Editing a minibinder against the mRNA interferase MazF

The target, MazF from Actinomycetes: MTGDYGYSRGEVFRIKAPRDQRGHEQDGTRYAVIVQANHLLSLSTVLVAPTSTSSRETDFRPEVEVRGKTTRVLVEQTRAVDPGRLGESVGWLTGPEMAAVDQALKDVLGLP

The starting design, a 65-residue minibinder: MSKKSKIRVKILKAILENAKKNPGLLSKKDIKEIKETVRKIKAGEMSDKEYQKKMVKILTIILNN

A model of the two together, with the target as the first chain:
């Protein structure tokens, strides 16, 4: 029963700017990939990894296609967001793309 | 350095770069601790478990920002 909470792991969303936050605005990042485990989507926040087309290429930033454009998943910037910040759903990572994100997460966390 | 250690140094440097571009993401104390972690990795002084513990701490700070 994926989708009970309106989003699933591997789904790509446009991210809304936080309302009325001072000193912590996240301008410049427009899309993010859900990386939260599907069985944990009932939690009050959701883990996302932002994407950026202008980011420097490196081993732990998998290249993926979003809206027909190549971008990079900034796995080292994974963060929790309020689900109300999830805007338009713009697609899904492919199985291979998500596997690359999984490996990058392992590298960031130091897992085997 | 091992391949694993090289990628870990790159990850930590990317986190420091992001903190430089986003003042307030990490405190000066946090930045100093990350730089010390980089030094330890380069010197071969950090186990996998120590790295994992450090990364949980760093990412918890970023997650709450």

The site combines nonpolar MazF residues, including F60, V108 and L109, with polar ones such as R56, E76, Q77 and R79. The binder's first helix lies against target R56, F60, E76 and Q77 and reaches D107 and V108. Its third helix meets target V108 to G110, and its C-terminal tail lies by target L47, R79 and A80.

All structures here are predicted, and every outcome comes from a computed interface score that no experiment has confirmed. Each mutant is made from the best design so far, the incumbent, and compared with it. Edits always refer to the binder.

The first mutant is L59→A, in the third helix, and the modelled interface deteriorates sharply. The leucine packs against target L109, whereas the alanine mutant cannot be placed on MazF with confidence. A methyl group probably falls short of this nonpolar surface, though without a reliable structure such explanations are only inferences.

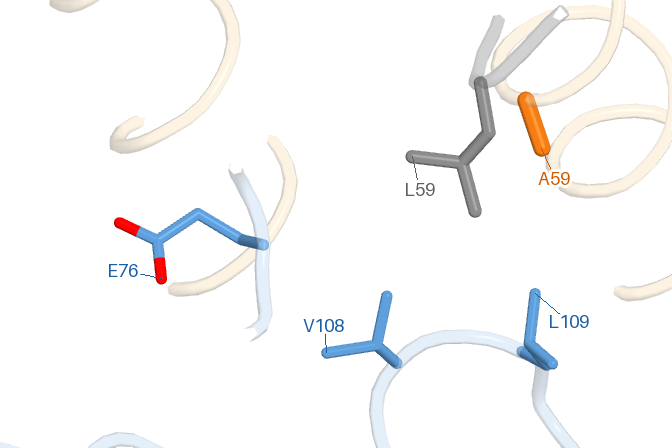
L59→A near target E76, V108 and L109, with the old side chain in gray, the new one in orange and target residues in blue. The close-ups each come from a single predicted structure, whose polar contacts are dashed; the description keeps to bonds found in a majority of the models.

M55→Y, one turn earlier, is far inferior by the score. Methionine rests against target V108, and with tyrosine no dependable arrangement emerges. A flexible chain may fit where a rigid ring cannot.

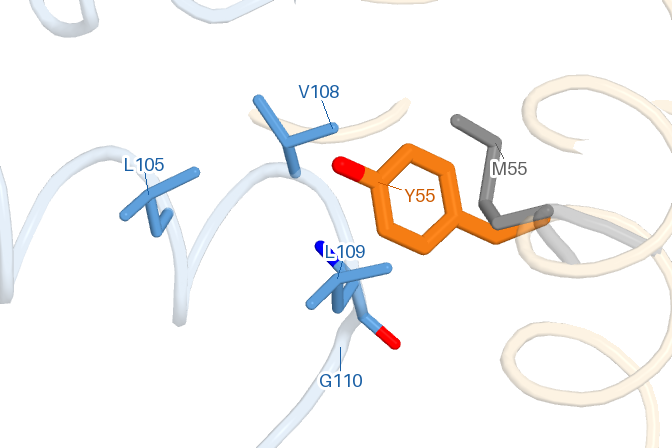
M55→Y overlaid on the incumbent's pose, with target L105, V108, L109 and G110.

With Y51→F, also in the third helix, the modelled interface deteriorates severely. Tyrosine hydrogen-bonds to the backbone of target V108 and lies against L109 and G110, while the mutant's placement is uncertain. Phenylalanine lacks only the hydroxyl, which suggests that the hydrogen bond is an important anchor.

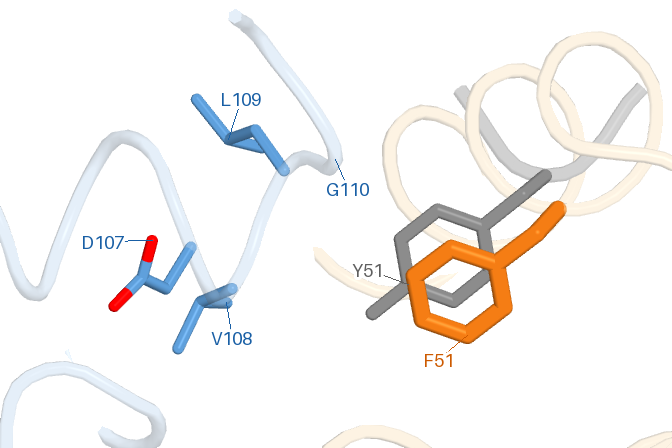
Y51→F beside target D107 to G110.

A14→Q, in the first helix, scores as far inferior. Alanine sits against target F60 and E76, and the glutamine mutant finds no convincing fit. The helix probably approaches too closely to admit a long side chain.

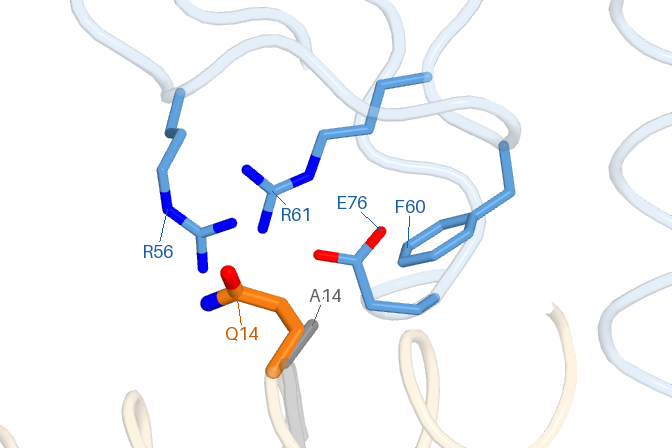
A14→Q overlaid on the incumbent's pose, with target R56, F60, R61 and E76.

Next door, I15→L leaves the modelled interface essentially unchanged. Leucine packs against target E76 just as isoleucine does, so either branching pattern seems acceptable. The incumbent stays.

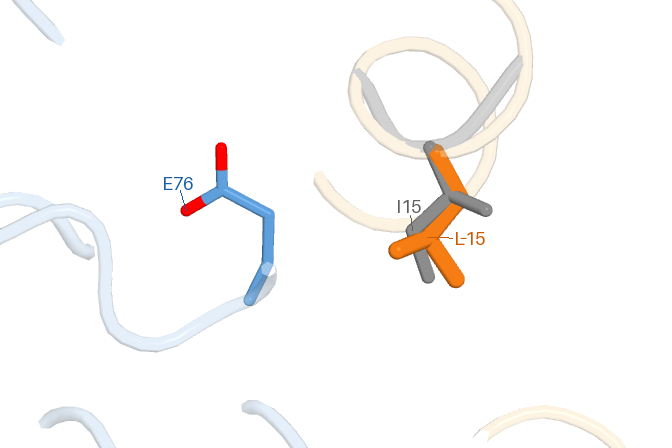
I15→L next to target E76.

E17→K, further along the first helix, makes the modelled interface deteriorate steeply. Glutamate forms a salt bridge with target R56, and with lysine the binder's position becomes unreliable. The likely cause is that attraction gives way to repulsion between positive charges.

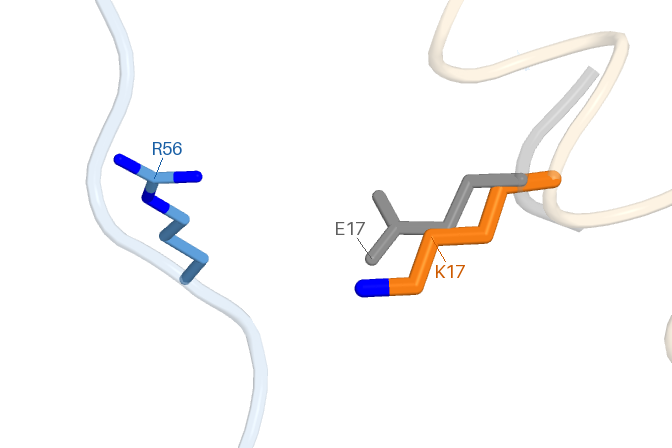
E17→K with target R56.

E17→W at the same position is inferior by the score. It too removes the salt bridge and leaves the placement in doubt. The loss is milder than with lysine, which would fit a neutral residue forfeiting the attraction to target R56 without adding repulsion.

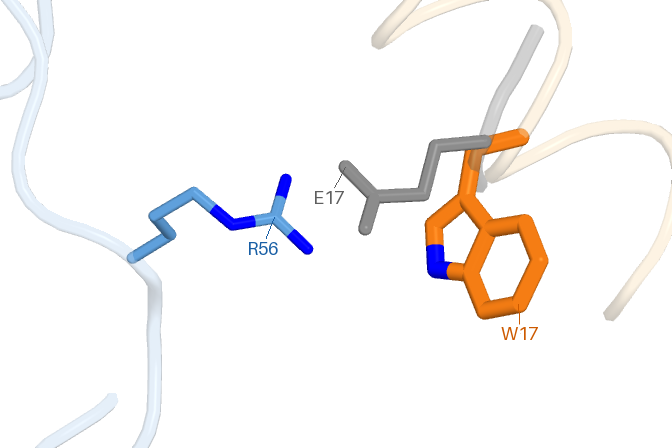
E17→W with target R56.

Under I15→H, the modelled interface deteriorates greatly. Isoleucine's contact with target E76 has no trustworthy counterpart in the mutant. Since leucine is tolerated, the position appears to prefer an aliphatic chain to a polar ring, even beside a charged target residue.

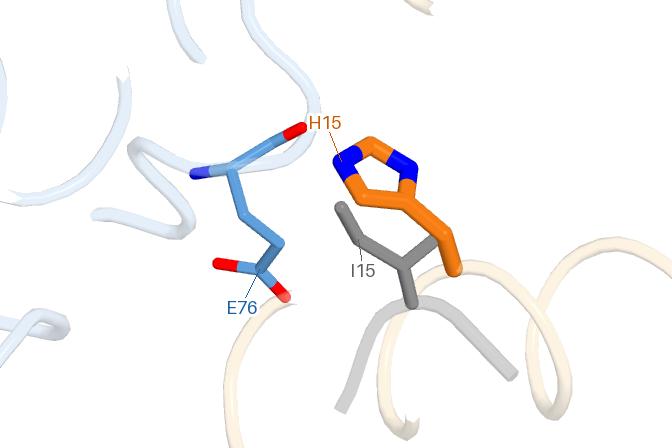
I15→H next to target E76.

N65→Q, at the tip of the tail, is about level by the score and is not kept. Neither amide touches MazF consistently. Binder L63 loses its contact with target L47, at no evident cost.

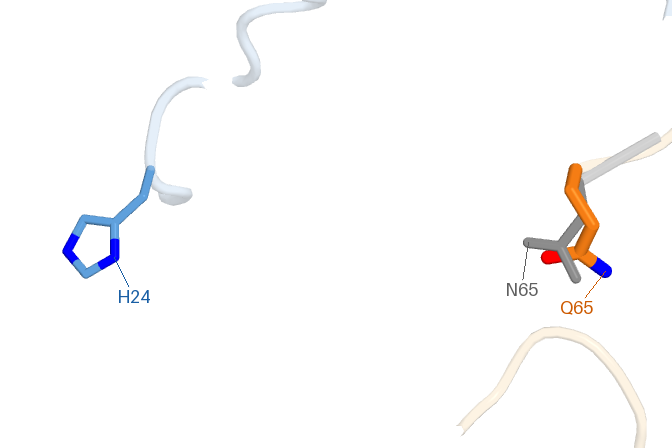
N65→Q with target H24.

N18→A, in the first helix, is far inferior by the score. Asparagine lies against target Q77, and the alanine mutant has no well-defined position. The amide may offer reach and polarity that suit the facing glutamine.

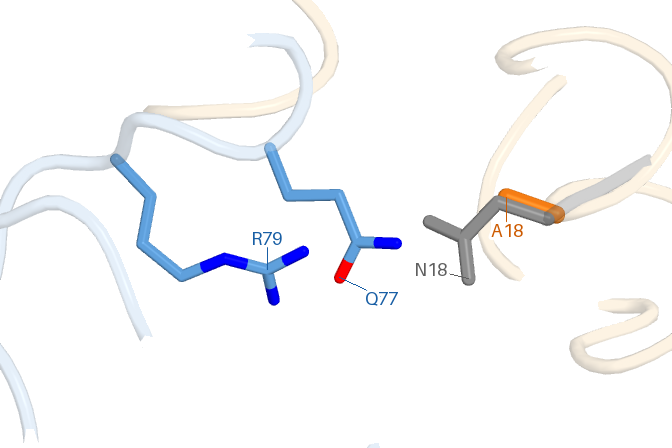
N18→A overlaid on the incumbent's pose, with target Q77 and R79.

With I11→M in the same helix, the modelled interface deteriorates sharply. Isoleucine nestles among target F60, D107 and V108, but methionine yields no credible complex. Both are hydrophobic, so the compact, branched shape probably matters.

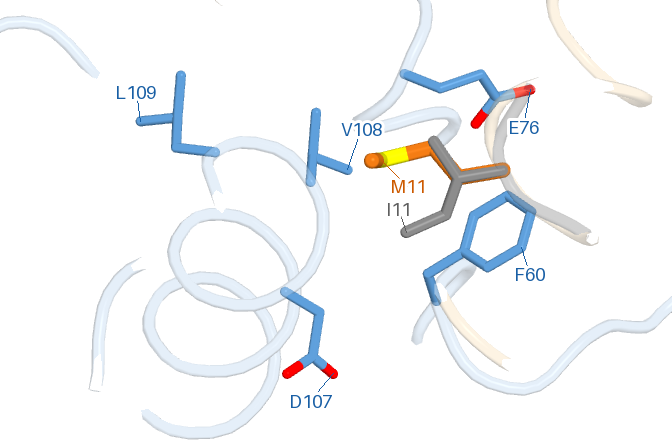
I11→M overlaid on the incumbent's pose, with target F60, E76 and D107 to L109.

N65→L, back at the C terminus, proves far inferior by the score. The asparagine has no steady partner on MazF, yet the leucine mutant cannot be reliably placed. The contacts do not explain this result.

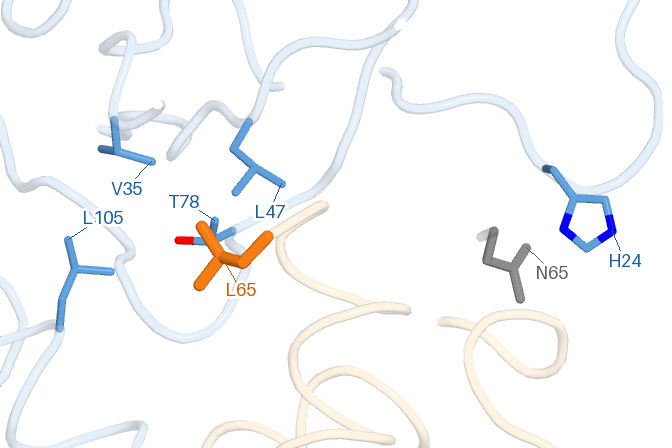
N65→L overlaid on the incumbent's pose, with target H24, V35, L47, T78 and L105.

L59→P causes the modelled interface to deteriorate severely. Leucine's packing against target L109 gives way to an uncertain arrangement. Like alanine, proline lacks leucine's reach, and it may also distort the third helix.

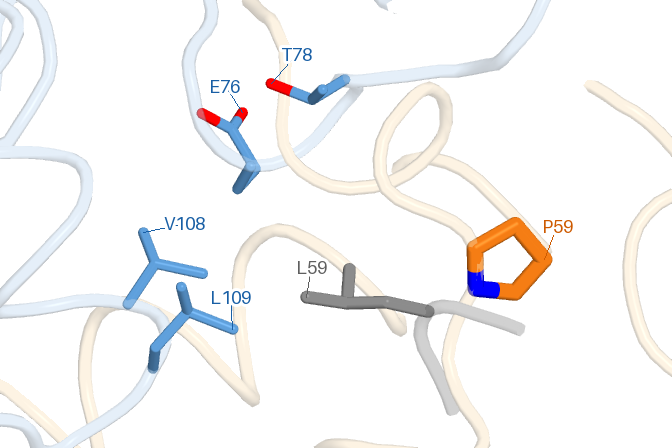
L59→P overlaid on the incumbent's pose, with target E76, T78, V108 and L109.

I11→T is far inferior by the score. No dependable contacts replace those with target F60, D107 and V108. Threonine keeps the branching but is smaller and polar, so, taken with methionine, it suggests that both shape and hydrophobicity count here.

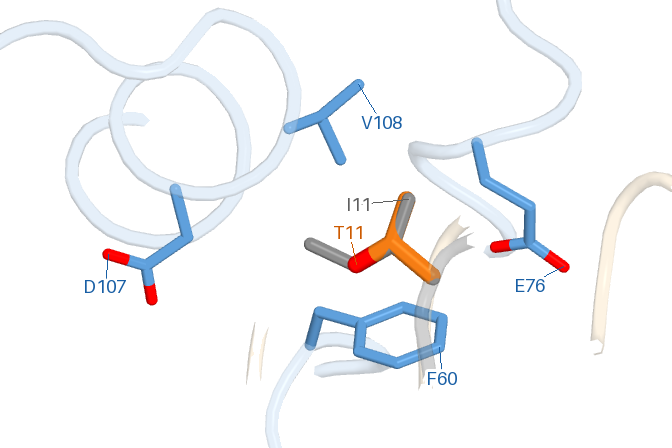
I11→T overlaid on the incumbent's pose, with target F60, E76, D107 and V108.

A14→S adds just a hydroxyl, and the modelled interface deteriorates greatly. Alanine's fit against target F60 and E76 is replaced by a doubtful placement. Burying a polar group without a suitable partner could be costly, a reason that would apply to glutamine as well.

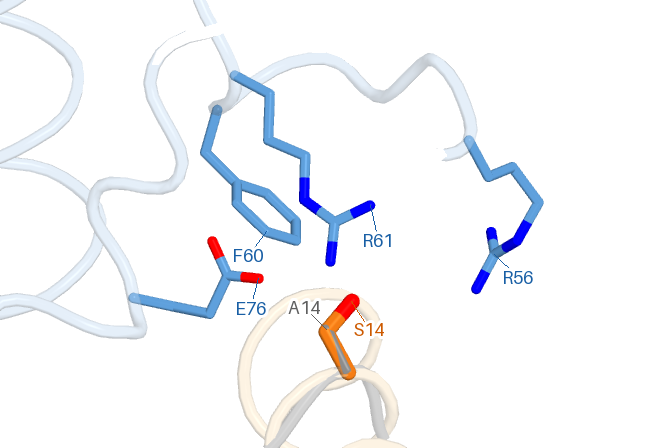
A14→S overlaid on the incumbent's pose, with target R56, F60, R61 and E76.

With L63→A in the tail, the modelled interface improves greatly. Leucine packs against target L47, R79 and A80. Alanine still touches R79, and its backbone now hydrogen-bonds to the backbone of A80. Removing bulk plausibly lets the two main chains come close enough to pair. This mutant becomes the incumbent.

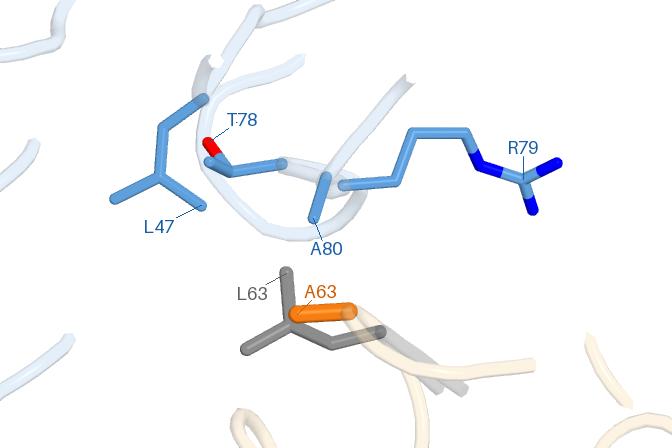
L63→A among target L47, T78, R79 and A80.

I62→K, at the neighboring tail position, is superior by the score. Isoleucine only grazes target E76 to R79, whereas lysine packs against target T45 and hydrogen-bonds through its backbone to R79. The binder also shifts: its K10 gains a hydrogen bond to target T58 and packing against F60, its N18 gains one to target Q77, and its A63 stops packing against target R79. The benefit may therefore owe as much to repositioning as to the lysine's own contacts. The incumbent now carries L63→A + I62→K.

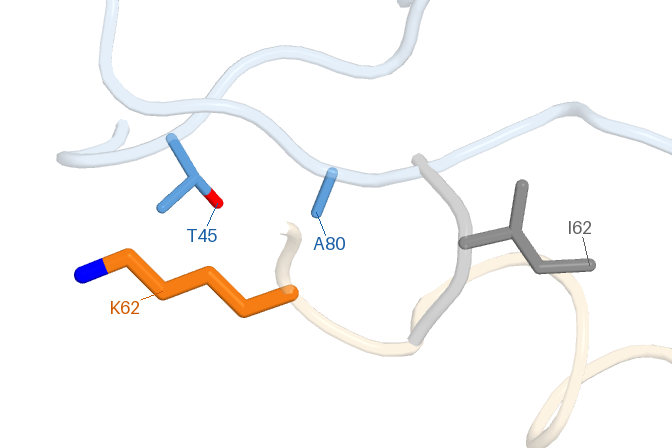
I62→K with target T45 and A80, the previous binder overlaid on the new pose.

T60→E, at the end of the third helix, makes the modelled interface deteriorate. Threonine just brushes target L47 and A80, and glutamate finds no lasting partner. The hydrogen bonds from binder K10 and N18 to target T58 and Q77 disappear, as does binder Q52's packing against target L111. A charge near nonpolar L47 may unsettle the wider fit.

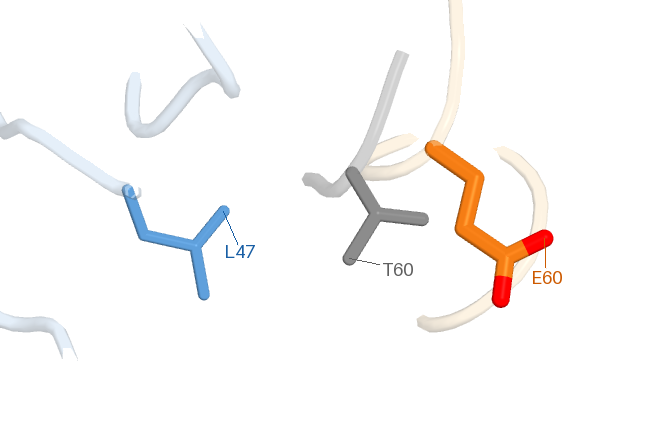
T60→E near target L47.

K10→T, in the first helix, is roughly even by the score and is not adopted. Threonine keeps the packing against target F60 but loses the hydrogen bond to T58, which suggests that this bond contributes little.

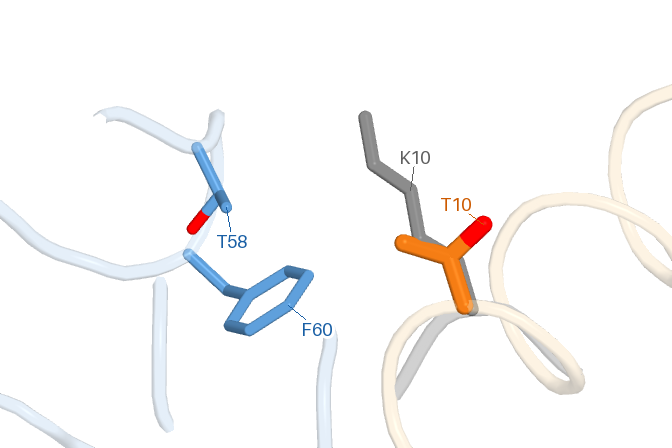
K10→T with target T58 and F60.

The best design overall carries L63→A + I62→K and is far superior to the start by the score, with a confidently predicted interface: MSKKSKIRVKILKAILENAKKNPGLLSKKDIKEIKETVRKIKAGEMSDKEYQKKMVKILTIKANN

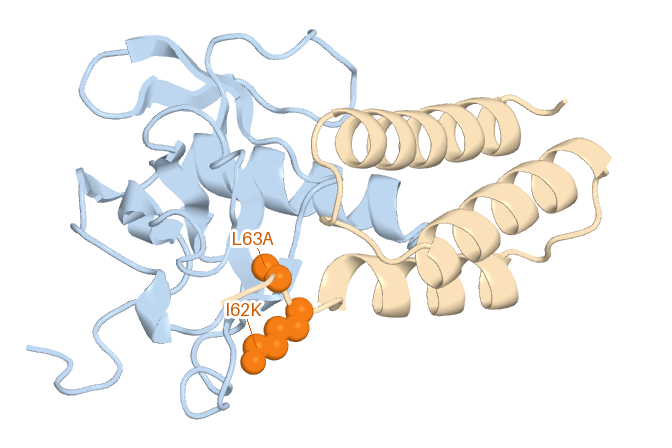
The final complex, with MazF in pale blue, the binder in pale orange and the side chains from L63→A + I62→K as orange spheres.

Against this target, the predictions favor two closely fitted helices and a tail that engages through its backbone. On the binder's first helix, they favor isoleucine at 11 against target F60 and V108, alanine at 14 against F60 and E76, and isoleucine or leucine at 15. Glutamate at 17 pairs with target R56 and asparagine at 18 with Q77, while position 10 accepts lysine or threonine. On the third helix, they favor tyrosine at 51 for its hydrogen bond to the backbone of target V108, with methionine at 55 and leucine at 59 covering V108 and L109.

In the tail, the predictions prefer alanine at 63 and lysine at 62 to the original bulky hydrophobic residues. The binder's backbone from 61 to 64 then hydrogen-bonds with target R79, A80 and R85. They argue against polar residues at 11, 14 and 15, methionine at 11, loss of the acid at 17, the amide at 18 or the hydroxyl at 51, tyrosine at 55, alanine or proline at 59, glutamate at 60 and leucine at 65.